Substitutions in a minibinder against an Armatimonadota nucleotidyltransferase family protein

The target is a nucleotidyltransferase family protein from Armatimonadota, or possibly one domain of it.

Target sequence: MAGKIEFRELLEALTRHRVRMVVIGGVAMVLHGSSHLTRDLDIAYGRNDENLKALVEALAPYSPRLRGAPEDLPFRWDARTLKAGLNFTLATSVGDVDVLGDAPGAPPFEEMLAHALDVDLGAMKVPIASLDDLIRMKRAAGRPKDRLHIMELEALKRLLAEG

Starting binder sequence: NPQQDTNPANYAYMGFLKENDKGDIIYVVLRYHPKTKKFQTKEKGSKEPYKILTKKEFYDLMISLRQ

Predicted starting complex, target first:
């Protein structure tokens, strides 16, 4: 129950602030039809200055912190931090989210966004990474579980091509 | 160090771009293990194990990389 609310609330904030981003990882797989369980939202984001400000504004109300880090870590959720950085594993008051400026195996952000599918979630439309881009990212990760995810993504890809 | 926890889900991560002494842009990974309380860093793509830092070294590094 709470996990679905967490994902919806995060996605609504990103969409409301017009953050240029693409949903990747397990949530993207589920939205393509995978039955895998996922506990985190992963997004790739565009790194131009206007978008960094939008991303900061979208998540700021939810007090993002590095997930599991000590309370005294001098982490700041601001545009300078995102400009200097790339990838952050965040905890927020409405759920966990990883924000990736350079996702392993991903194409450049604008290319990933051009490949992305817009998925209608009722109150909003969110771009999700294409099956090809998801496969590319899973291959770069190279973990044993990623091989099973690749097999499922390849199967989904075949079904869509036939249909 | 082959005895370090290899499961990335057990760590908090952040990453920063840095220009090295040769003028190349490199990606510096910082991570923290909440259970072992270890602070670690490495350059993306390096085959060396993560380097363990003191809390002070890690916080100082993070602040400097944010500049």
């Amino acid at each position: 129950m709470a996990g679905k609310i967490e994902f919806r609330e995060l996605l609504e904030a990103l969409t409301r602030h017009r953050v240029r981003m693409v949903v990747i990882g397990g949530v993207a797989m589920v939205l393509h039809g995978s039955s895998h369980l996922t506990r985190d939202l992963d997004i790739a984001y565009g790194r131009n200055d206007e978008n960094l400000k939008a991303l900061v504004e979208a998540l700021a109300p939810y007090s993002p912190r590095l997930r599991g880090a000590p309370e005294d870590l001098p982490f700041r959720w601001d545009a300078r931090t995102l400009k200097a950085g790339l990838n952050f594993t965040l905890a927020t008051s409405v759920g966990d989210v990883d924000v990736l400026g350079d996702a392993p195996g991903a194409p450049p952000f604008e290319e990933m966004l051009a490949h992305a599918l817009d998925v209608d979630l009722g109150a909003m439309k969110v771009p999700i990474a294409s099956l090809d881009d998801l496969i590319r990212m899973k291959r770069a990760a190279g973990r044993p579980k990623d091989r099973l995810h690749i097999m499922e993504l390849e199967a989904l890809k075949r079904l869509l091509a036939e249909g | 160090n082959p005895q370090q926890d290899t499961n990335p889900a057990n760590y908090a991560y952040m990453g920063f771009l840095k220009e090295n002494d040769k003028g190349d842009i490199i990606y510096v990974v910082l991570r923290y293990h909440p259970k072992t309380k270890k602070f670690q860093t490495k350059e993306k793509g390096s085959k060396e194990p993560y380097k363990i830092l003191t809390k002070k070294e890690f916080y100082d590094l993070m602040i400097s990389l944010r500049q």

Every structure and binding outcome here is a computed prediction, and nothing has been measured.

Variant 1 changes F to N at position 16, in the binder's first strand, where the ring lies against target A84 and G85. Put simply, the binder is predicted to stick about as before, and the starting design remains the incumbent. N16 only grazes those two residues, which suggests the ring contributes little.

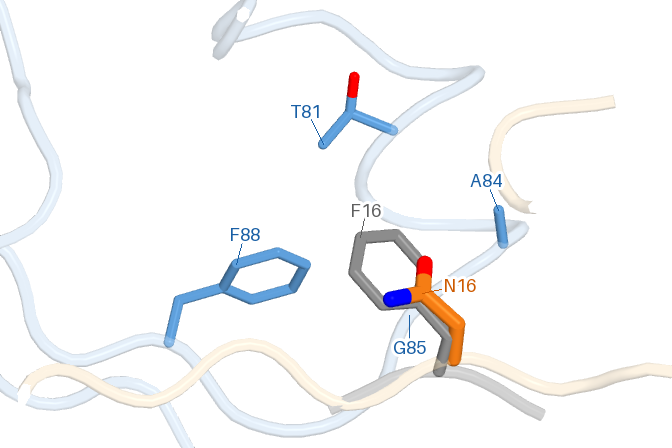
F to N at position 16 beside target T81, A84, G85 and F88, with the old side chain gray, the new one orange and target residues blue. Each close-up shows one of several predicted models, with close polar atoms joined by dashes; the text follows the consensus of the predictions, so the two can differ.

Variant 2 changes G to E at position 15, a first-strand residue whose backbone hydrogen-bonds to those of target L86 and N87. The sequence containing it is predicted to bind far more tightly and becomes the incumbent. E15 keeps the pairing, rests against target N87 and adds a hydrogen bond to it. Both that contact and the replacement of a flexible glycine may steady the strand.

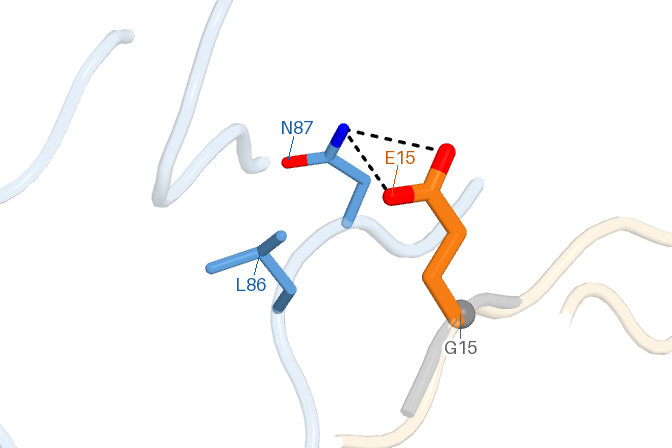
G to E at position 15, with target L86 and N87.

Variant 3 changes Y to T at position 13 and R to W at position 66. Binder Y13, in the first strand, pairs with and leans on target T89, while R66, in the helix, touches target R76 and T81. The result is a large loss in predicted affinity. T13 keeps only its backbone bonds. W66 spreads over target P74, F75, R76 and T81, and its backbone bonds to R80. These added contacts do not explain the loss, and neither substitution can be blamed alone.

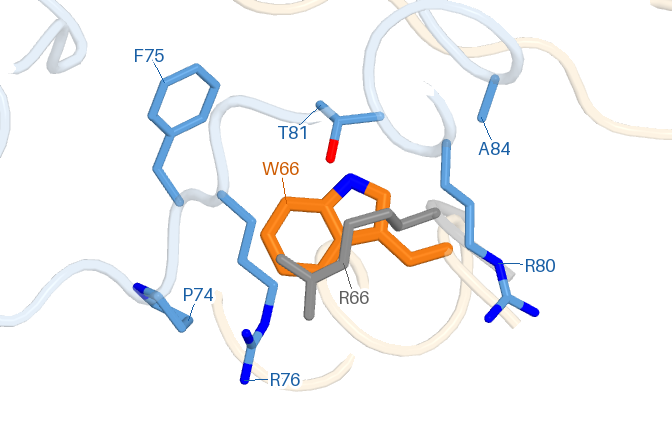
R to W at position 66, with target P74, F75, R76, R80 and T81.

Variant 4 changes L to I at position 65, a helix residue that just brushes target A84. The binder is expected to hold about as tightly as the incumbent, which stays. Isoleucine makes the same marginal contact, probably too slight for side-chain shape to matter.

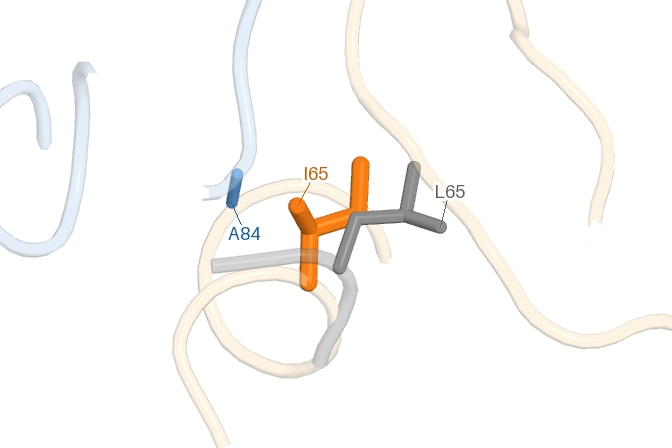
L to I at position 65, with target A84.

Variant 5 changes L to P at position 17 and R to V at position 66. Binder L17, in the first strand, shares a backbone hydrogen bond with target A84, and R66 meets target R76 and T81. This sequence is predicted to bind more loosely. P17 touches target G85 and V66 touches A84, but the backbone bond is gone. Proline has no amide hydrogen to donate and fits strands poorly, making it the likelier cause.

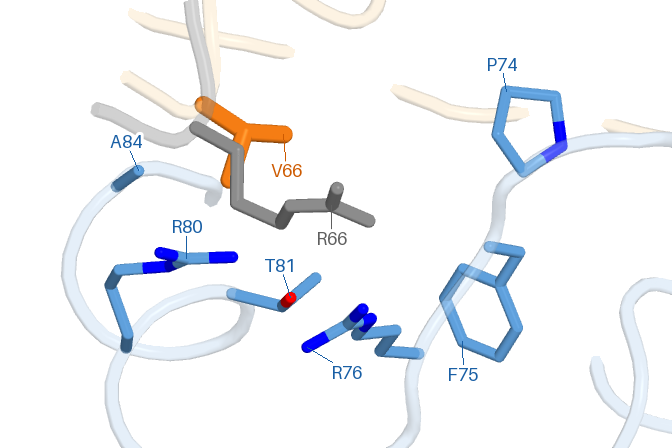
R to V at position 66, with target R76, R80, T81 and A84.

Variant 6 combines L to P at position 17 with K to S at position 55. Binder L17 pairs with target A84, and K55, in the helix, forms a salt bridge with target D72. Predicted affinity falls sharply. The binder cannot be placed reliably, so its new contacts are unknown. Disrupting strand pairing and a salt bridge together plausibly weakens two separate anchors.

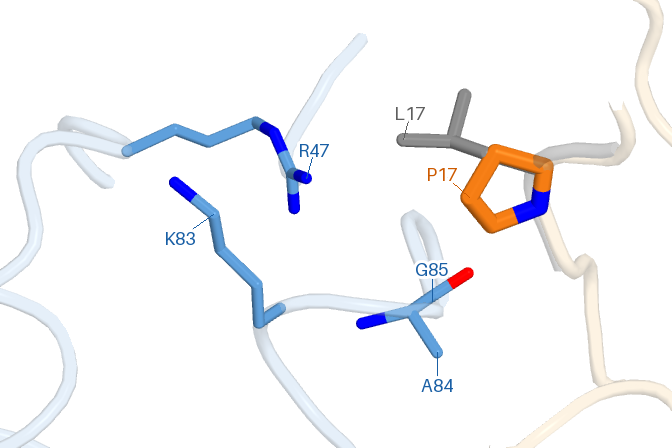
L to P at position 17, overlaid on the incumbent's pose, with target R47, K83, A84 and G85.

Variant 7 changes P to I at position 34, in a loop touching target G68, and M to L at position 62, in the helix against target L73 and P74. In short, the pair is predicted to make the binder stick more tightly, and both are carried forward. The new residues keep the same partners, and binder F16 now reaches target F88. A better hydrophobic fit is plausible, though the two contributions cannot be separated.

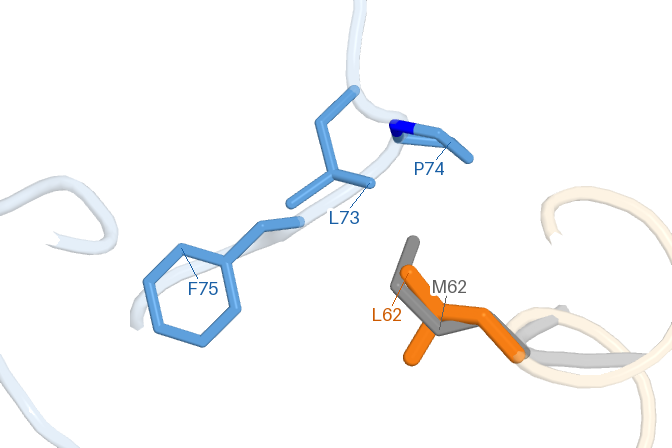
M to L at position 62, with target L73, P74 and F75.

Variant 8 changes Y to M at position 27 and Y to K at position 59. Binder Y27, in the second strand, touches target L86. Y59, in the helix, lies across target D72, L73 and P74, hydrogen-bonding to D72 and the L73 backbone. The sequence containing both binds more loosely in the prediction. M27 still meets L86, and K59 keeps its three neighbours and forms a salt bridge with D72. However, target L73 loses both the hydrogen bond and its contact with binder L62, which the charge pair may not offset.

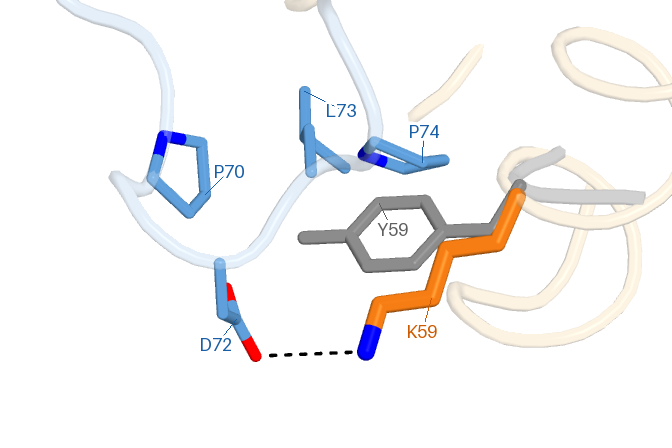
Y to K at position 59, with target P70, D72, L73 and P74.

Variant 9 changes L to V at position 17, where leucine pairs with target A84 and touches L86. Predicted affinity is about level, so leucine stays. Valine preserves both interactions, suggesting that an intact backbone bond matters more here than the exact aliphatic side chain.

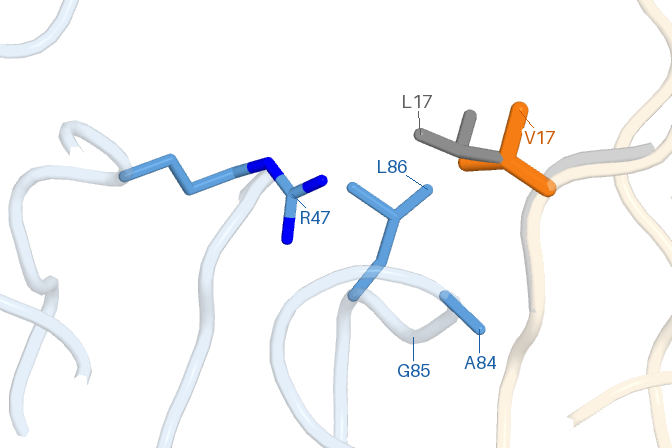
L to V at position 17, with target R47, A84, G85 and L86.

Variant 10 changes Y to R at position 59, replacing the ring that covers target D72, L73 and P74 and hydrogen-bonds to the first two. Put simply, the binder is predicted to stick far less tightly. R59 retains only P74, and binder L62 loses target L73. New contacts elsewhere, including binder P8 with target R143, do not compensate. This target loop seems to prefer tyrosine's flat ring and hydroxyl to a flexible cation, despite its acidic D72.

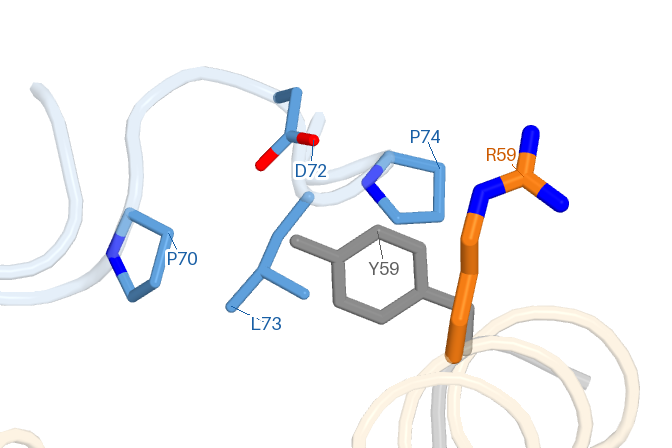
Y to R at position 59, with target P70, D72, L73 and P74.

Variant 11 changes L to K at position 62, where leucine sits against target L73 and P74. The resulting sequence is expected to bind much more loosely. K62 trades that packing for a hydrogen bond to the P74 backbone, and binder I63 loses its contact with P74. Putting a charge against this nonpolar patch probably costs more than the bond returns.

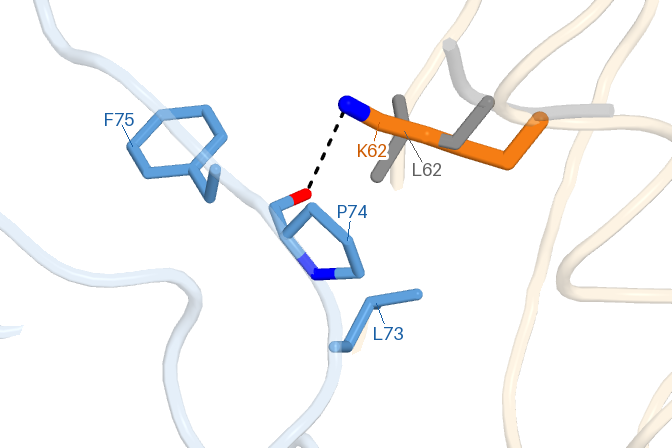
L to K at position 62, with target L73, P74 and F75.

Variant 12 changes Y to R at position 13, which pairs with and leans on target T89, and T to V at position 41, a third-strand site with no consistent target contact. Predicted affinity is near parity, and neither is kept. R13 loses the packing but retains the backbone bonds, which appear to be what counts here. V41 also makes no lasting contact.

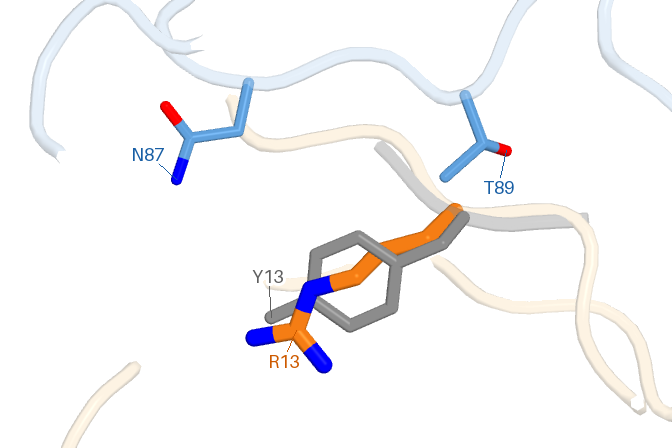
Y to R at position 13, with target N87 and T89.

Variant 13 changes A to T at position 12, in the first strand against target A69, and Y to F at position 59, which hydrogen-bonds to target D72 and L73. Together they are predicted to make the binder stick less tightly. T12 adds contact with target L66 and hydrogen bonds to the R67 and A69 backbones. F59 keeps the ring contacts but loses its hydrogen bonds. The missing hydroxyl is a likely cause, although threonine may share the blame.

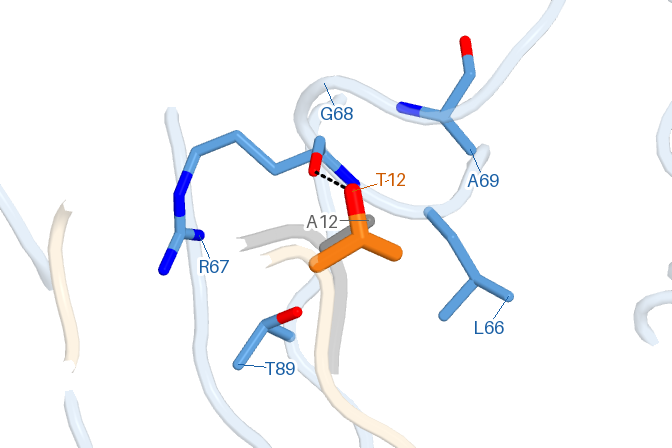
A to T at position 12, with target L66, R67, G68, A69 and T89.

Variant 14 changes F to M at position 16 and R to V at position 66. Binder F16 touches target T81, A84, G85 and F88, while R66 touches target R76 and T81, close to the positive charges of R76 and R80. The sequence containing both is predicted to bind more tightly and becomes the incumbent. M16 keeps A84, G85 and F88, and V66 rests against R80 and T81 with its backbone bonded to R80. Relief of charge repulsion may help, but neither substitution is tested alone.

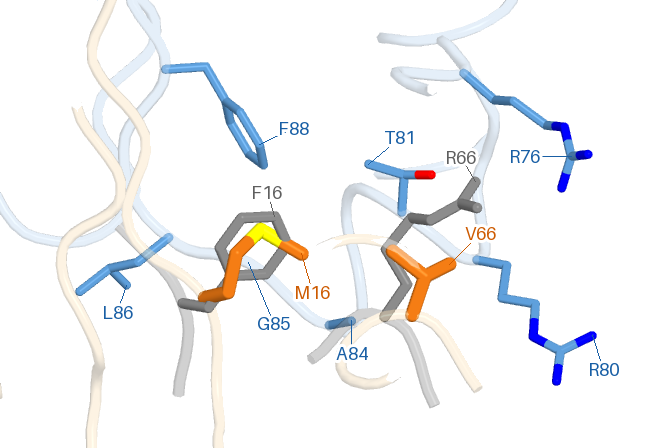
F to M at position 16 and R to V at position 66, with target R76, R80, T81, A84, G85 and F88.

Variant 15 changes Y to L at position 13, beside target T89, and I to K at position 34, against target G68. The outcome is a loss of predicted affinity. L13 keeps the backbone bonds without the packing, and K34 still meets G68 but brings its charge near target R67. Since variant 12 tolerates the same lost packing, repulsion is the more likely explanation.

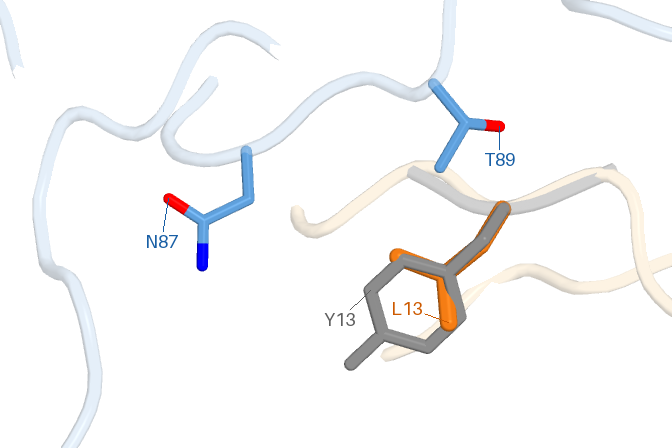
Y to L at position 13, with target N87 and T89.

Variant 16 changes T to P at position 6, a loop residue without a stable target contact, and Y to R at position 13, opposite target T89. The binder is modelled as sticking much as before, and the incumbent stays. P6 gains no regular partner, and R13 again keeps the backbone bonds, consistent with a minor role for the tyrosine ring.

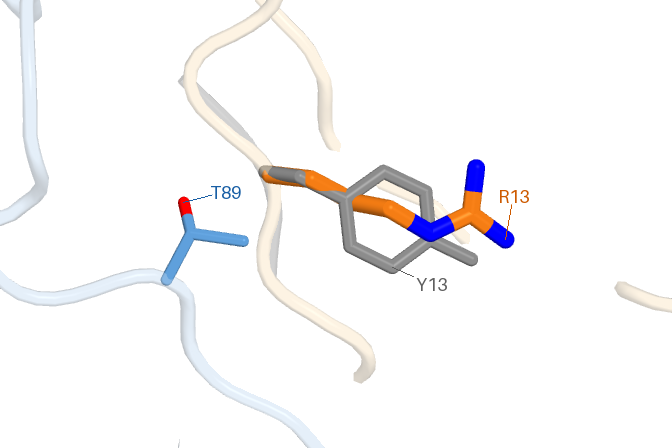
Y to R at position 13, with target T89.

Variant 17 changes Y to V at position 27, where the second strand meets target L86. This sequence is predicted to bind more tightly and takes over as incumbent. V27 keeps the contact, and binder L17 regains its own with L86. A compact, strand-favoring valine may let both side chains settle around the target leucine.

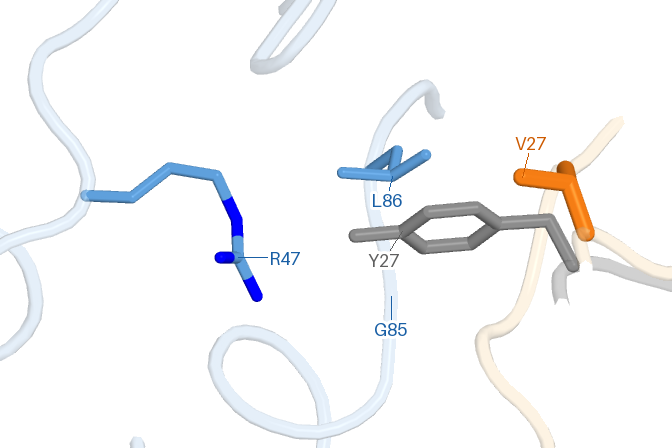
Y to V at position 27, with target R47, G85 and L86.

Variant 18 changes Y to M at position 13, paired with target T89, and F to L at position 39, in the third strand against target P70. Predicted affinity drops. M13 keeps the backbone bonds, but L39 no longer holds P70, and binder Y59 loses its bond to the target L73 backbone. Aromatic rings stack well on proline, so losing F39 is the likelier cause.

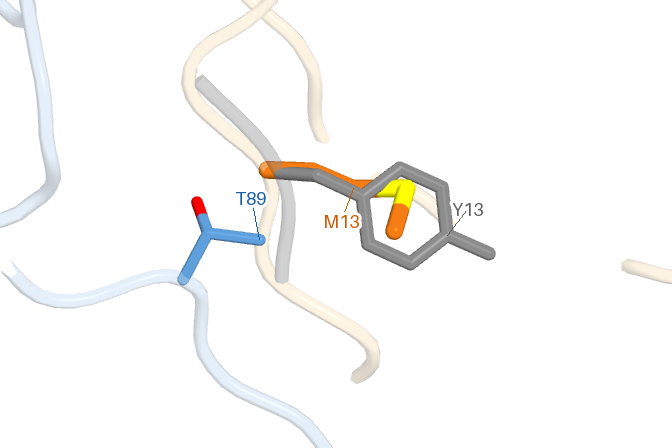
Y to M at position 13, with target T89.

Variant 19 changes E to S at position 15, where glutamate pairs with target L86 and N87 and also engages N87 through its side chain. The binder is predicted to stick about as tightly, so glutamate stays. S15 keeps the pairing and hydrogen-bonds to the N87 backbone, while binder K44 gains a salt bridge with target D102. A negative charge at position 15 therefore seems unnecessary.

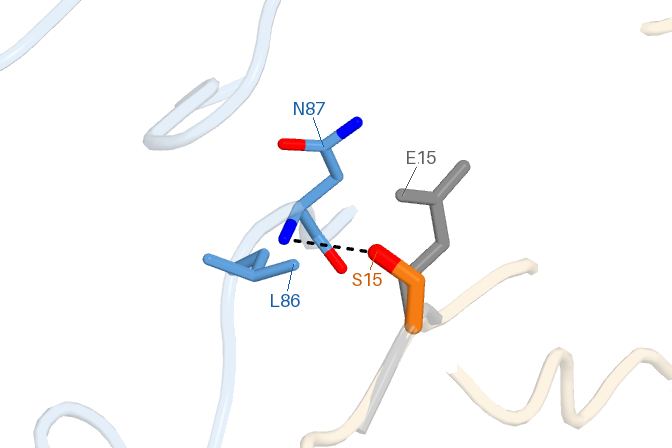
E to S at position 15, with target L86 and N87.

The best design overall is variant 17, which differs from the start by carrying E15, M16, V27, I34, L62 and V66. It is predicted to bind far more tightly than the starting design, and its interface is modelled with confidence.

Final binder sequence: NPQQDTNPANYAYMEMLKENDKGDIIVVVLRYHIKTKKFQTKEKGSKEPYKILTKKEFYDLLISLVQ

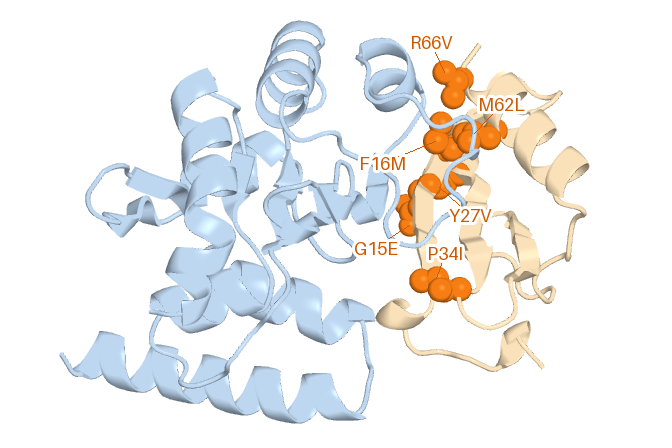
The final complex, with the target pale blue, the binder pale orange and side chains that differ from the start as orange spheres.

The predictions favor a binder whose first strand pairs, through the backbone at positions 13, 15 and 17, with target T89, N87, L86 and A84. Position 15 does much better with glutamate than with glycine, and serine serves about as well. Position 13 accepts tyrosine or arginine, and position 17 leucine or valine. Around this pairing, binder M14 and M16 supply nonpolar contact with target F88, and valine is preferred to tyrosine at position 27, against target L86.

Along the target loop from G68 to P74, the favored binder has tyrosine at position 59, offering both ring and hydroxyl, and a nonpolar residue such as leucine at 62. An aromatic ring at 39 and uncharged side chains at 34 and 66 also look preferable, though that evidence comes from paired substitutions. Binder Y32, K55, F58 and I63 contact this loop too, but none is tested alone.

The predictions argue against a positive charge at binder positions 59 and 62 and, less directly, against proline at 17 and positive charges near target R67, R76 or R80. They also caution against trading nonpolar packing at target L73 and P74 for an extra hydrogen bond or salt bridge.